Side-chain replacements in an antibody Fv against the iron-only hydrogenase system regulator

A glutamate on one helix of the bacterial iron-only hydrogenase system regulator distinguished this site: both the heavy and the light chain of the starting antibody Fv reached it.

Target sequence: MDLRIAIVGIIVEDIKVSDKVNEVLHEYSQYIEGRMGLPKVDENVNVISIVMKAPQDEISAMTGKIGMIENVNCKAVYSRA

Starting Fv: VH: EVQLQESGPSLVKPSQTLSLTCSVTGDSVTRGLWSWIRKFPGNKLEYMGYISFDGYKYYHPSLKSRISITRDTSKNQYYLQLNSVTTEDTATYYCASLLRDVWGAGTTVTVSS VL: DIVLTQSPATLSVTPGDSVSLSCRASQSVSKLLHWYQQKSHESPRLLIKYASKLMSGIPSRFSGSGSGTDFTLSINSVETEDFGMYFCQQDVEKPWTFGGGTKLEIK

Every structure and every effect on binding described here was computed, and none was measured. Numbering runs sequentially along each chain and follows no antibody scheme. Binder residues are marked heavy or light, and all others belong to the target.

That glutamate, Glu27, lay against heavy Leu33 and light Trp96 and formed a salt bridge with light Lys94. Heavy CDR2 covered nearby His26 and Ser29, while the light chain also met a second helical stretch carrying Asp57, Glu58, Ala61, Lys65 and Met68. Each variant was compared with the parent sequence, meaning the best design up to that point.

1. The first variant put phenylalanine in place of heavy Leu33, which rested on Glu27, and isoleucine in place of heavy Phe53, which rested on Ser29. It was strongly disfavored by the calculation, and no reliable pose emerged. A rigid ring may have crowded Glu27, but the two replacements were not separated.

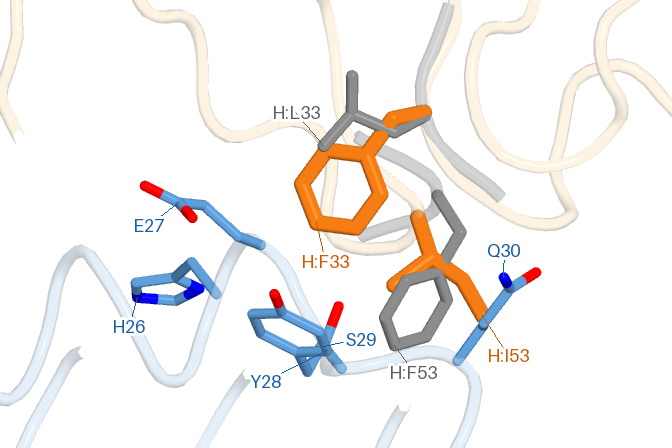
Phenylalanine in place of heavy Leu33 and isoleucine in place of heavy Phe53 are laid onto the parent pose, with old side chains gray, new ones orange and target residues His26 to Gln30 blue. Throughout, dashed lines are the polar contacts of just the one model drawn; a bond that most other predictions lack is treated as absent in the text.

2. Threonine was tried in place of heavy Arg31, a CDR1 residue that only grazed Gln30. The calculation disfavored it heavily and could not place the Fv with confidence. So slight a contact did not explain the loss, although removing a positive charge near an acidic site may have mattered.

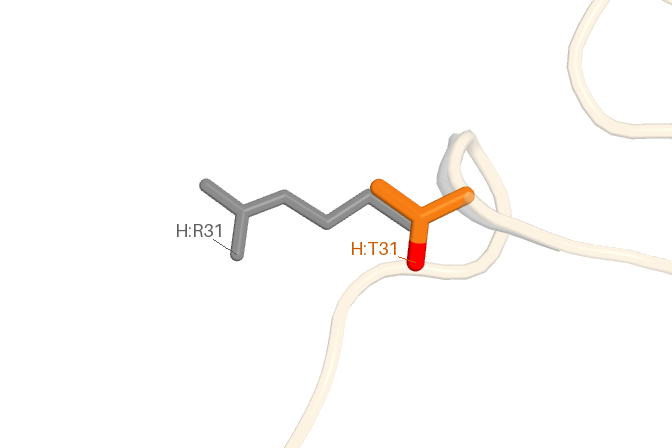
Threonine is shown in place of heavy Arg31, with no target residue close enough to be drawn.

3. Three replacements came together: glycine in place of light Leu32, histidine in place of light Lys49 and serine in place of light Asp91. The leucine had covered Ala61 and Lys65, the framework lysine had paired with Glu58, and the aspartate had held Lys65 by a salt bridge and a backbone hydrogen bond. The set was disfavored, and its pose was uncertain. Giving up nonpolar packing and complementary charges at once was a plausible cause.

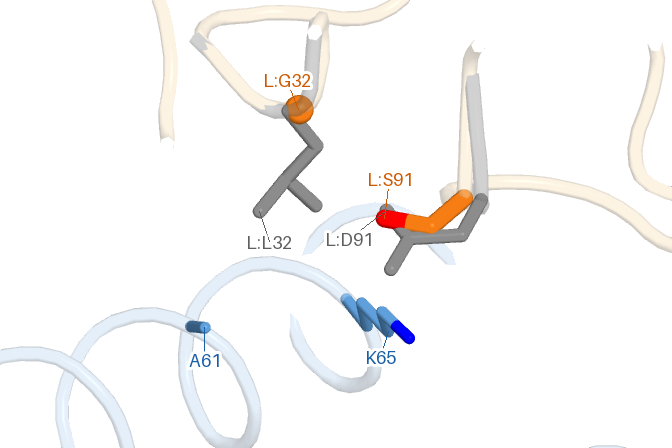
Serine in place of light Asp91 and glycine in place of light Leu32 are laid onto the parent pose beside Ala61 and Lys65.

4. Glycine in place of heavy Asp101, which had no steady target contact, accompanied valine in place of light Lys94, which formed salt bridges with Glu23 and Glu27. The calculation disfavored the pair and gave no dependable pose. Valine is short and uncharged, so the loss of the lysine's pairing was the likelier cause.

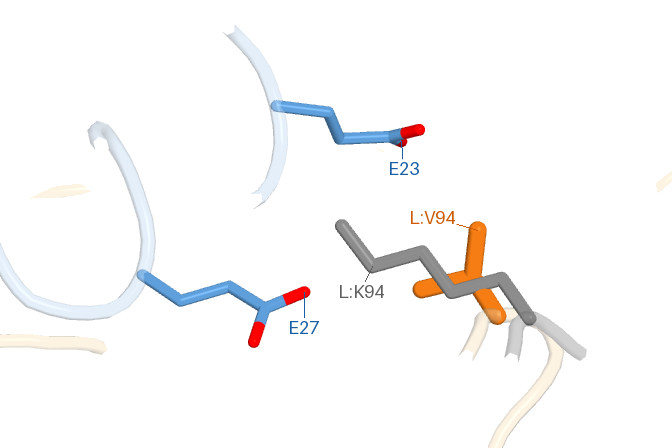
Valine in place of light Lys94 is laid onto the parent pose beside Glu23 and Glu27.

5. This variant carried lysine in place of heavy Ser52, which brushed His26, and histidine in place of heavy Leu99, which lay loosely among Glu27, Gln30 and Glu58. It was disfavored by a wide margin. Without a trustworthy pose the cause stayed open, though a long lysine may not have fitted where a serine had been.

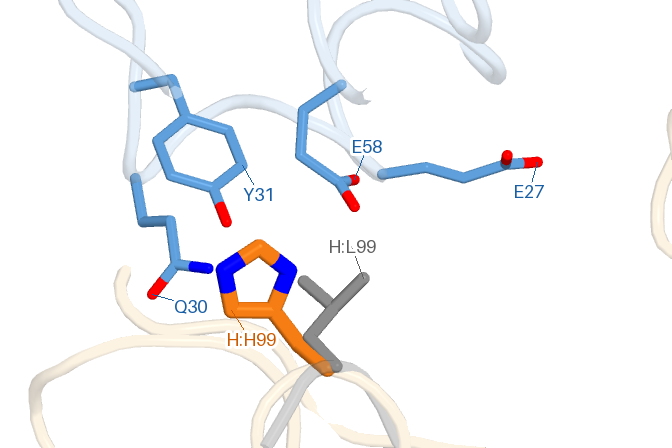
Histidine in place of heavy Leu99 is laid onto the parent pose among Glu27, Gln30, Tyr31 and Glu58.

6. Arginine in place of heavy Leu99 altered the same loose CDR3 contact with Glu27, Gln30 and Glu58. The calculation favored it, and it became the parent sequence. The arginine formed salt bridges with Glu27 and Glu58 and leaned on Tyr28. Elsewhere, heavy Gly32 gained a backbone hydrogen bond to Gln30, and light Lys49 paired with Asp57. A long cation linking the acids of both helical stretches probably outweighed the apparent costs: it sat near the like charge of Lys65, and light Asp91 lost its salt bridge to that lysine.

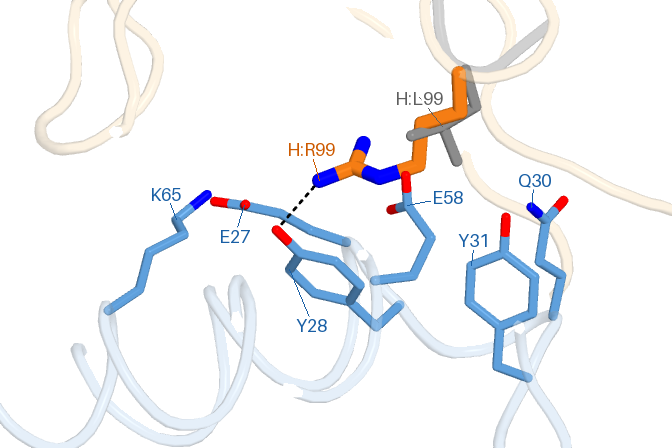
Arginine is shown in place of heavy Leu99 among Glu27, Tyr28, Glu58 and Lys65.

7. Next came arginine in place of heavy Tyr50, which skimmed Glu23 and Glu27, with asparagine in place of heavy Tyr56, which lay against His26. The variant was strongly disfavored, with no reliable pose. Losing the aromatic surfaces, or crowding another cation near light Lys94, could have been responsible. Extra positive charge near the acids was evidently no guarantee of a gain.

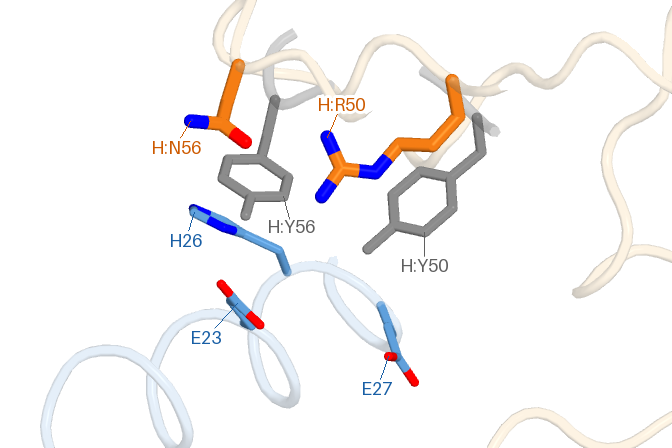
Arginine in place of heavy Tyr50 and asparagine in place of heavy Tyr56 are shown with Glu23, His26 and Glu27.

8. Leucine went in place of light Val92, a CDR3 residue in contact with Met68. The calculation was indifferent, so the parent sequence stayed. Leucine also met Met68, while light Leu32 lost its packing against Ala61. The larger aliphatic group seemed to offer no net benefit.

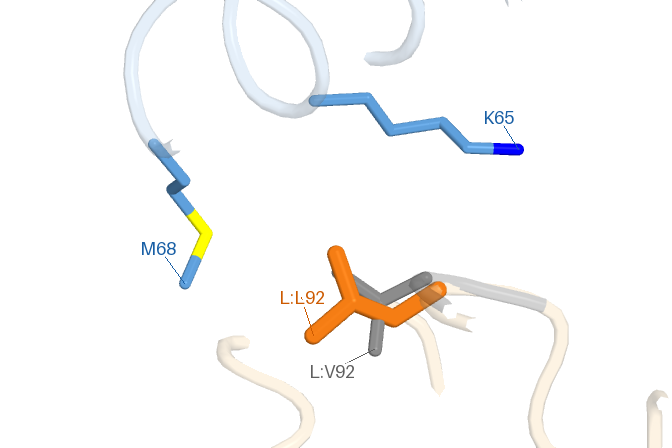
Leucine is shown in place of light Val92 near Lys65 and Met68.

9. Threonine in place of light Ser28 changed a CDR1 residue that scarcely reached Met68. It was neither favored nor disfavored and was not kept. The contact remained marginal, and light Lys53 stopped packing against Asp57. An added methyl group at the rim probably had little to engage.

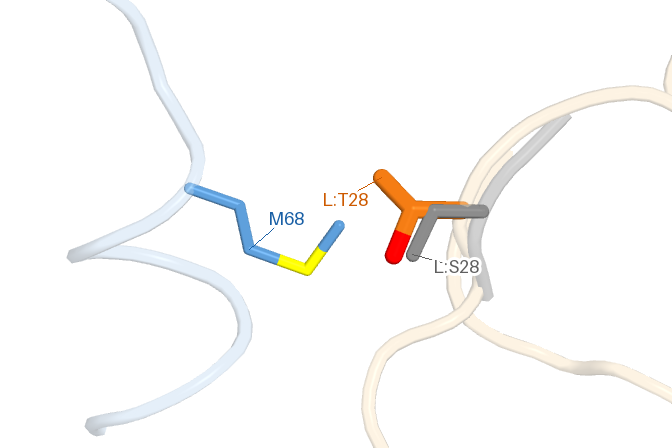
Threonine is shown in place of light Ser28 near Met68.

10. Isoleucine in place of heavy Leu33, which sat on Glu27, was combined with phenylalanine in place of heavy Tyr56, which sat on His26. The calculation disfavored this conservative pair. Both new residues kept those contacts, but the backbone hydrogen bond from heavy Gly32 to Gln30 disappeared. Isoleucine's branching close to the backbone may have disturbed the neighboring glycine, though the missing tyrosine hydroxyl could also have contributed.

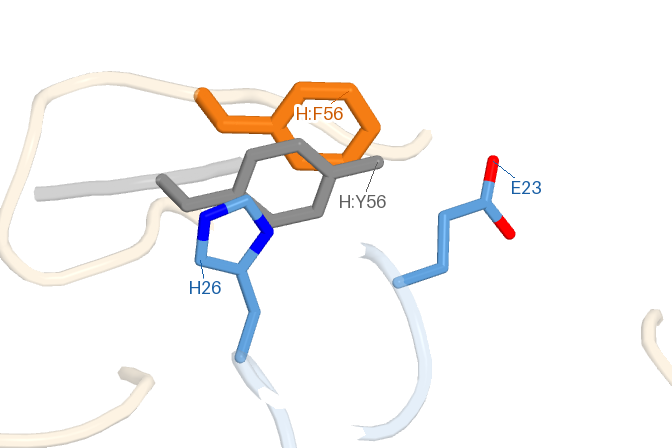
Phenylalanine is shown in place of heavy Tyr56 beside Glu23 and His26.

11. Threonine was placed where heavy Arg99 had bridged Glu27 and Glu58 and touched Tyr28. This replacement was disfavored. The threonine made only a glancing contact with Gln30, the pose shifted, and the links from heavy Gly32 to Gln30 and from light Lys49 to Asp57 were lost. Those links had arrived with the arginine, suggesting that it helped seat the whole Fv.

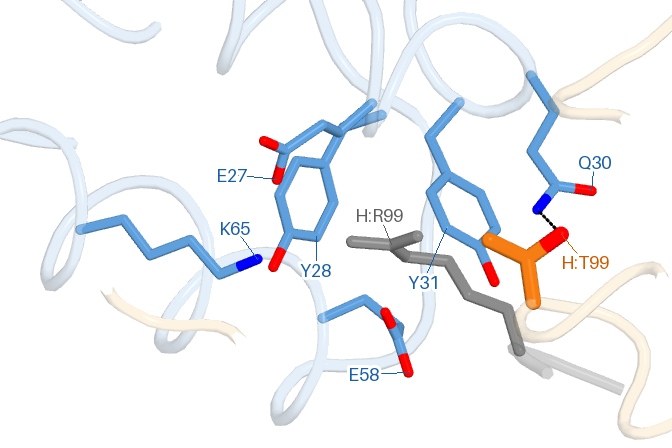
Threonine is shown in place of heavy Arg99 among Glu27, Tyr28, Gln30 and Glu58.

12. With threonine in place of light Ser30, which lay against Met68, the variant came out about level with the parent sequence and was set aside. Threonine preserved the contact, while light Lys49 lost its salt bridge to Asp57. Either small hydroxyl side chain appeared adequate here, and that particular bridge seemed dispensable.

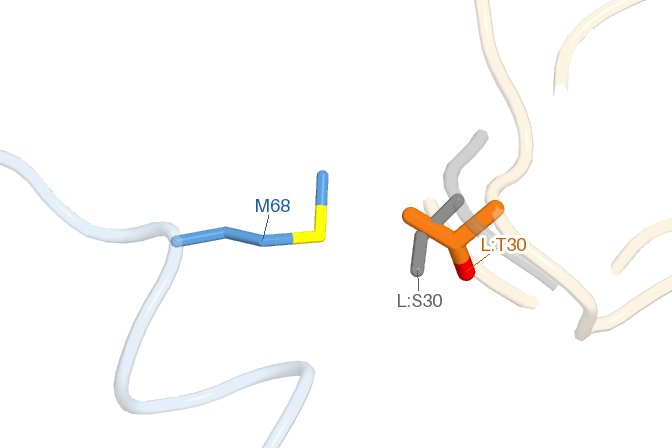
Threonine is shown in place of light Ser30 beside Met68.

13. Tyrosine in place of heavy Leu33 changed the packing against Glu27 with no other replacement. The calculation disfavored it. The tyrosine hardly touched Glu27, and light Lys49 lost its pairing with Asp57. Since the larger residue made less contact, the position probably depended on leucine's shape, a reading consistent with the phenylalanine and isoleucine variants.

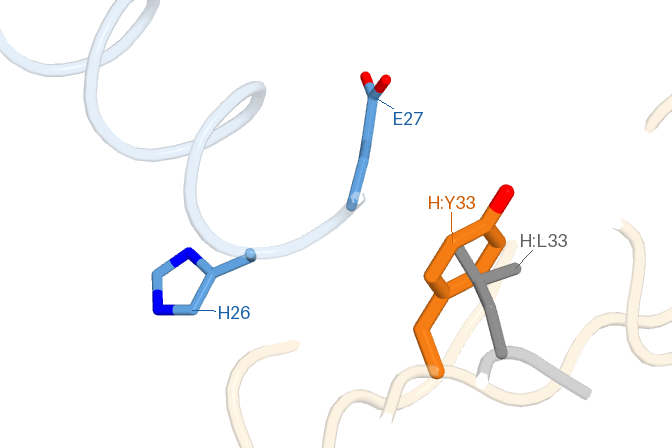
Tyrosine is shown in place of heavy Leu33 beside His26 and Glu27.

14. Glycine in place of heavy Phe53, which covered Ser29, came with tyrosine in place of light Val92, which touched Met68. Favored by the calculation, the pair entered the parent sequence. Neither new residue made much contact: glycine grazed Ser29, and tyrosine grazed Lys65 and Met68. However, heavy Asp54 now packed against His26 and Ser29, and light Tyr50 against Glu58. The hydrogen bond from heavy Gly32 to Gln30 was lost, as was the packing of light Ser30 on Met68 and light Lys53 on Asp57. Removing the phenyl ring may have let heavy CDR2 settle closer, although this variant alone could not assign the credit.

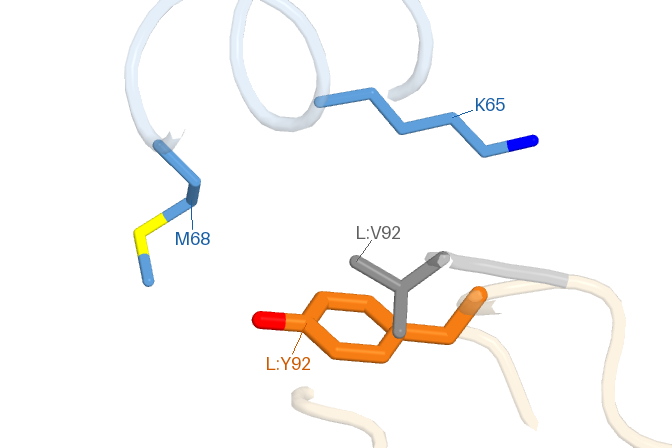
Tyrosine is shown in place of light Val92 near Lys65 and Met68.

15. This variant had asparagine in place of heavy Gly32, phenylalanine in place of heavy Arg99 and tryptophan in place of light Asp91. The glycine had brushed Gln30, and the arginine had paired with Glu27 and Glu58 and hydrogen-bonded to Tyr28. The aspartate, though near the like charge of Glu27, had made a backbone hydrogen bond to Lys65. The calculation disfavored the combination sharply and found no convincing pose. Losing the cation between the glutamates probably hurt, and added bulk at the other positions may have compounded the damage.

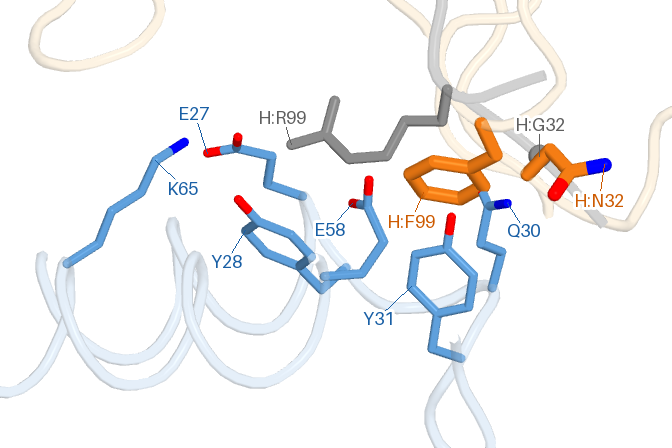
Phenylalanine in place of heavy Arg99 and asparagine in place of heavy Gly32 are laid onto the parent pose near Glu27, Tyr28, Gln30 and Glu58.

16. Alanine in place of heavy Ser52, lysine in place of heavy Gly53 and glycine in place of heavy Asp101 were introduced together. The serine had lightly touched His26 and Ser29, the old glycine had just reached Ser29, and the aspartate had no lasting contact. The variant was favored, and all three were carried forward. The lysine lay along Ser29 and Gln30 and made a backbone hydrogen bond to Ser29, while the other two positions gained no contacts. Heavy Asp54 added hydrogen bonding to Ser29, including through backbone, and heavy Tyr50 settled against Glu27. A better-seated CDR2 was a likely reason, perhaps helped by a more positive net charge, but no replacement was isolated.

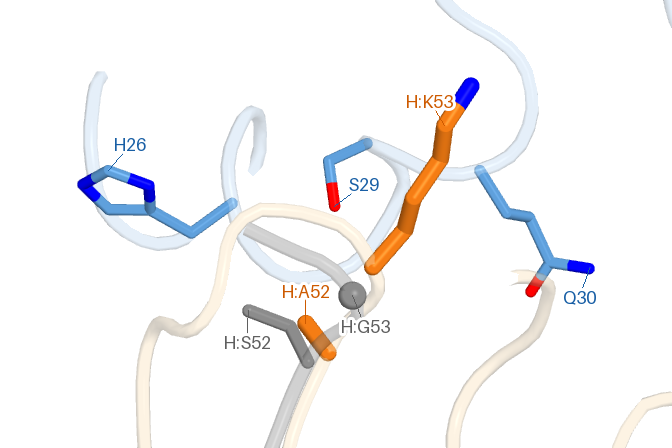
Lysine in place of heavy Gly53 and alanine in place of heavy Ser52 are shown with His26, Ser29 and Gln30.

17. Serine returned in place of heavy Ala52, which skimmed His26 and Ser29, alongside alanine in place of heavy Arg99. That arginine had paired with Glu27 and Glu58, hydrogen-bonded to the Glu27 backbone and rested on Tyr28 and Tyr31. The calculation disfavored the variant. Serine made the same faint contacts as its predecessor, whereas the new alanine only just reached Gln30 and Tyr31, so the missing arginine was the probable cause.

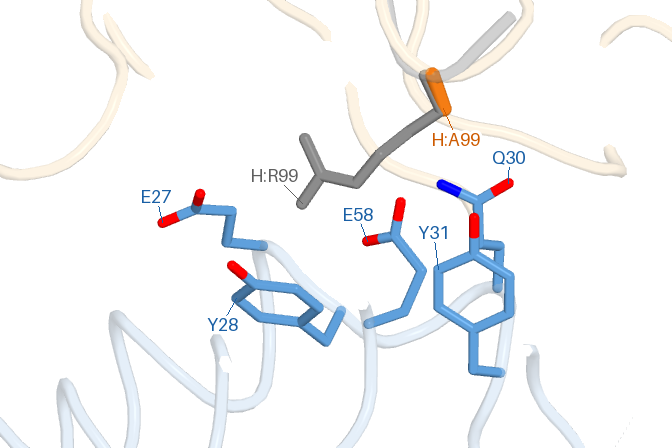
Alanine is shown in place of heavy Arg99 among Glu27, Tyr28, Gln30, Tyr31 and Glu58.

18. Valine was restored in place of light Tyr92, which grazed Lys65 and Met68. The calculation showed no clear preference, and tyrosine stayed. Valine made no steady contact, while light Asp91 regained its salt bridge with Lys65. This tolerance suggested that the gain in variant 14 owed more to the removal of heavy Phe53, although the surrounding sequence had since changed.

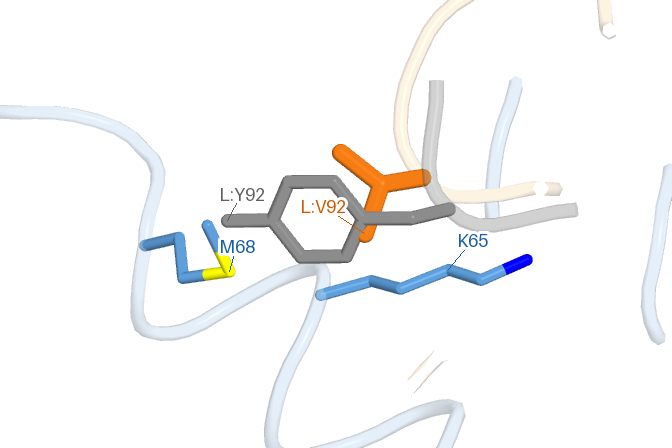
Valine is shown in place of light Tyr92 near Lys65 and Met68.

The best design overall was variant 16, which had a confidently predicted interface and was strongly favored over the starting Fv. It carried alanine in place of heavy Ser52, lysine in place of heavy Phe53, arginine in place of heavy Leu99, glycine in place of heavy Asp101 and tyrosine in place of light Val92.

Final Fv: VH: EVQLQESGPSLVKPSQTLSLTCSVTGDSVTRGLWSWIRKFPGNKLEYMGYIAKDGYKYYHPSLKSRISITRDTSKNQYYLQLNSVTTEDTATYYCASLRRGVWGAGTTVTVSS VL: DIVLTQSPATLSVTPGDSVSLSCRASQSVSKLLHWYQQKSHESPRLLIKYASKLMSGIPSRFSGSGSGTDFTLSINSVETEDFGMYFCQQDYEKPWTFGGGTKLEIK

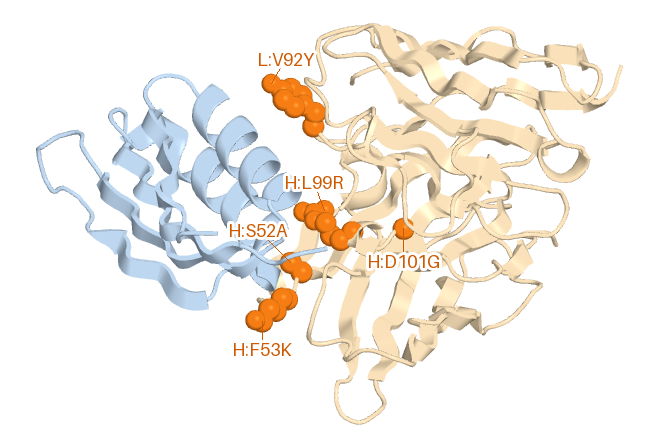
The whole final complex is shown with the target pale blue, the binder pale orange and the side chains that differ from the start as orange spheres.

For this target, the predictions favored well-placed positive charge, most clearly an arginine at heavy 99 spanning Glu27 and Glu58 and resting on Tyr28 and Tyr31. The favored design also retained light Lys94 against Glu23 and Glu27, light Lys49 against Glu58 and light Lys53 against Asp57. Nonpolar and aromatic residues surrounded these pairs: heavy Leu33, heavy Tyr50 and light Trp96 at Glu27, heavy Tyr56 at Glu23 and His26, and light Leu32 and light Tyr50 around Ala61. In heavy CDR2, the preferred combination was a small residue at 52, lysine at 53 and aspartate at 54, with the latter two hydrogen-bonding to Ser29.

The predictions argued against short or uncharged residues at heavy 99, an aromatic ring at heavy 33 and threonine in place of heavy Arg31. Variants that removed light Lys94, heavy Tyr50 and Tyr56, or light Leu32, Lys49 and Asp91 were also disfavored, though these were only changed in combinations. Light positions 28, 30 and 92, near Met68, tolerated the single replacements tried but offered no clear gain in predicted binding.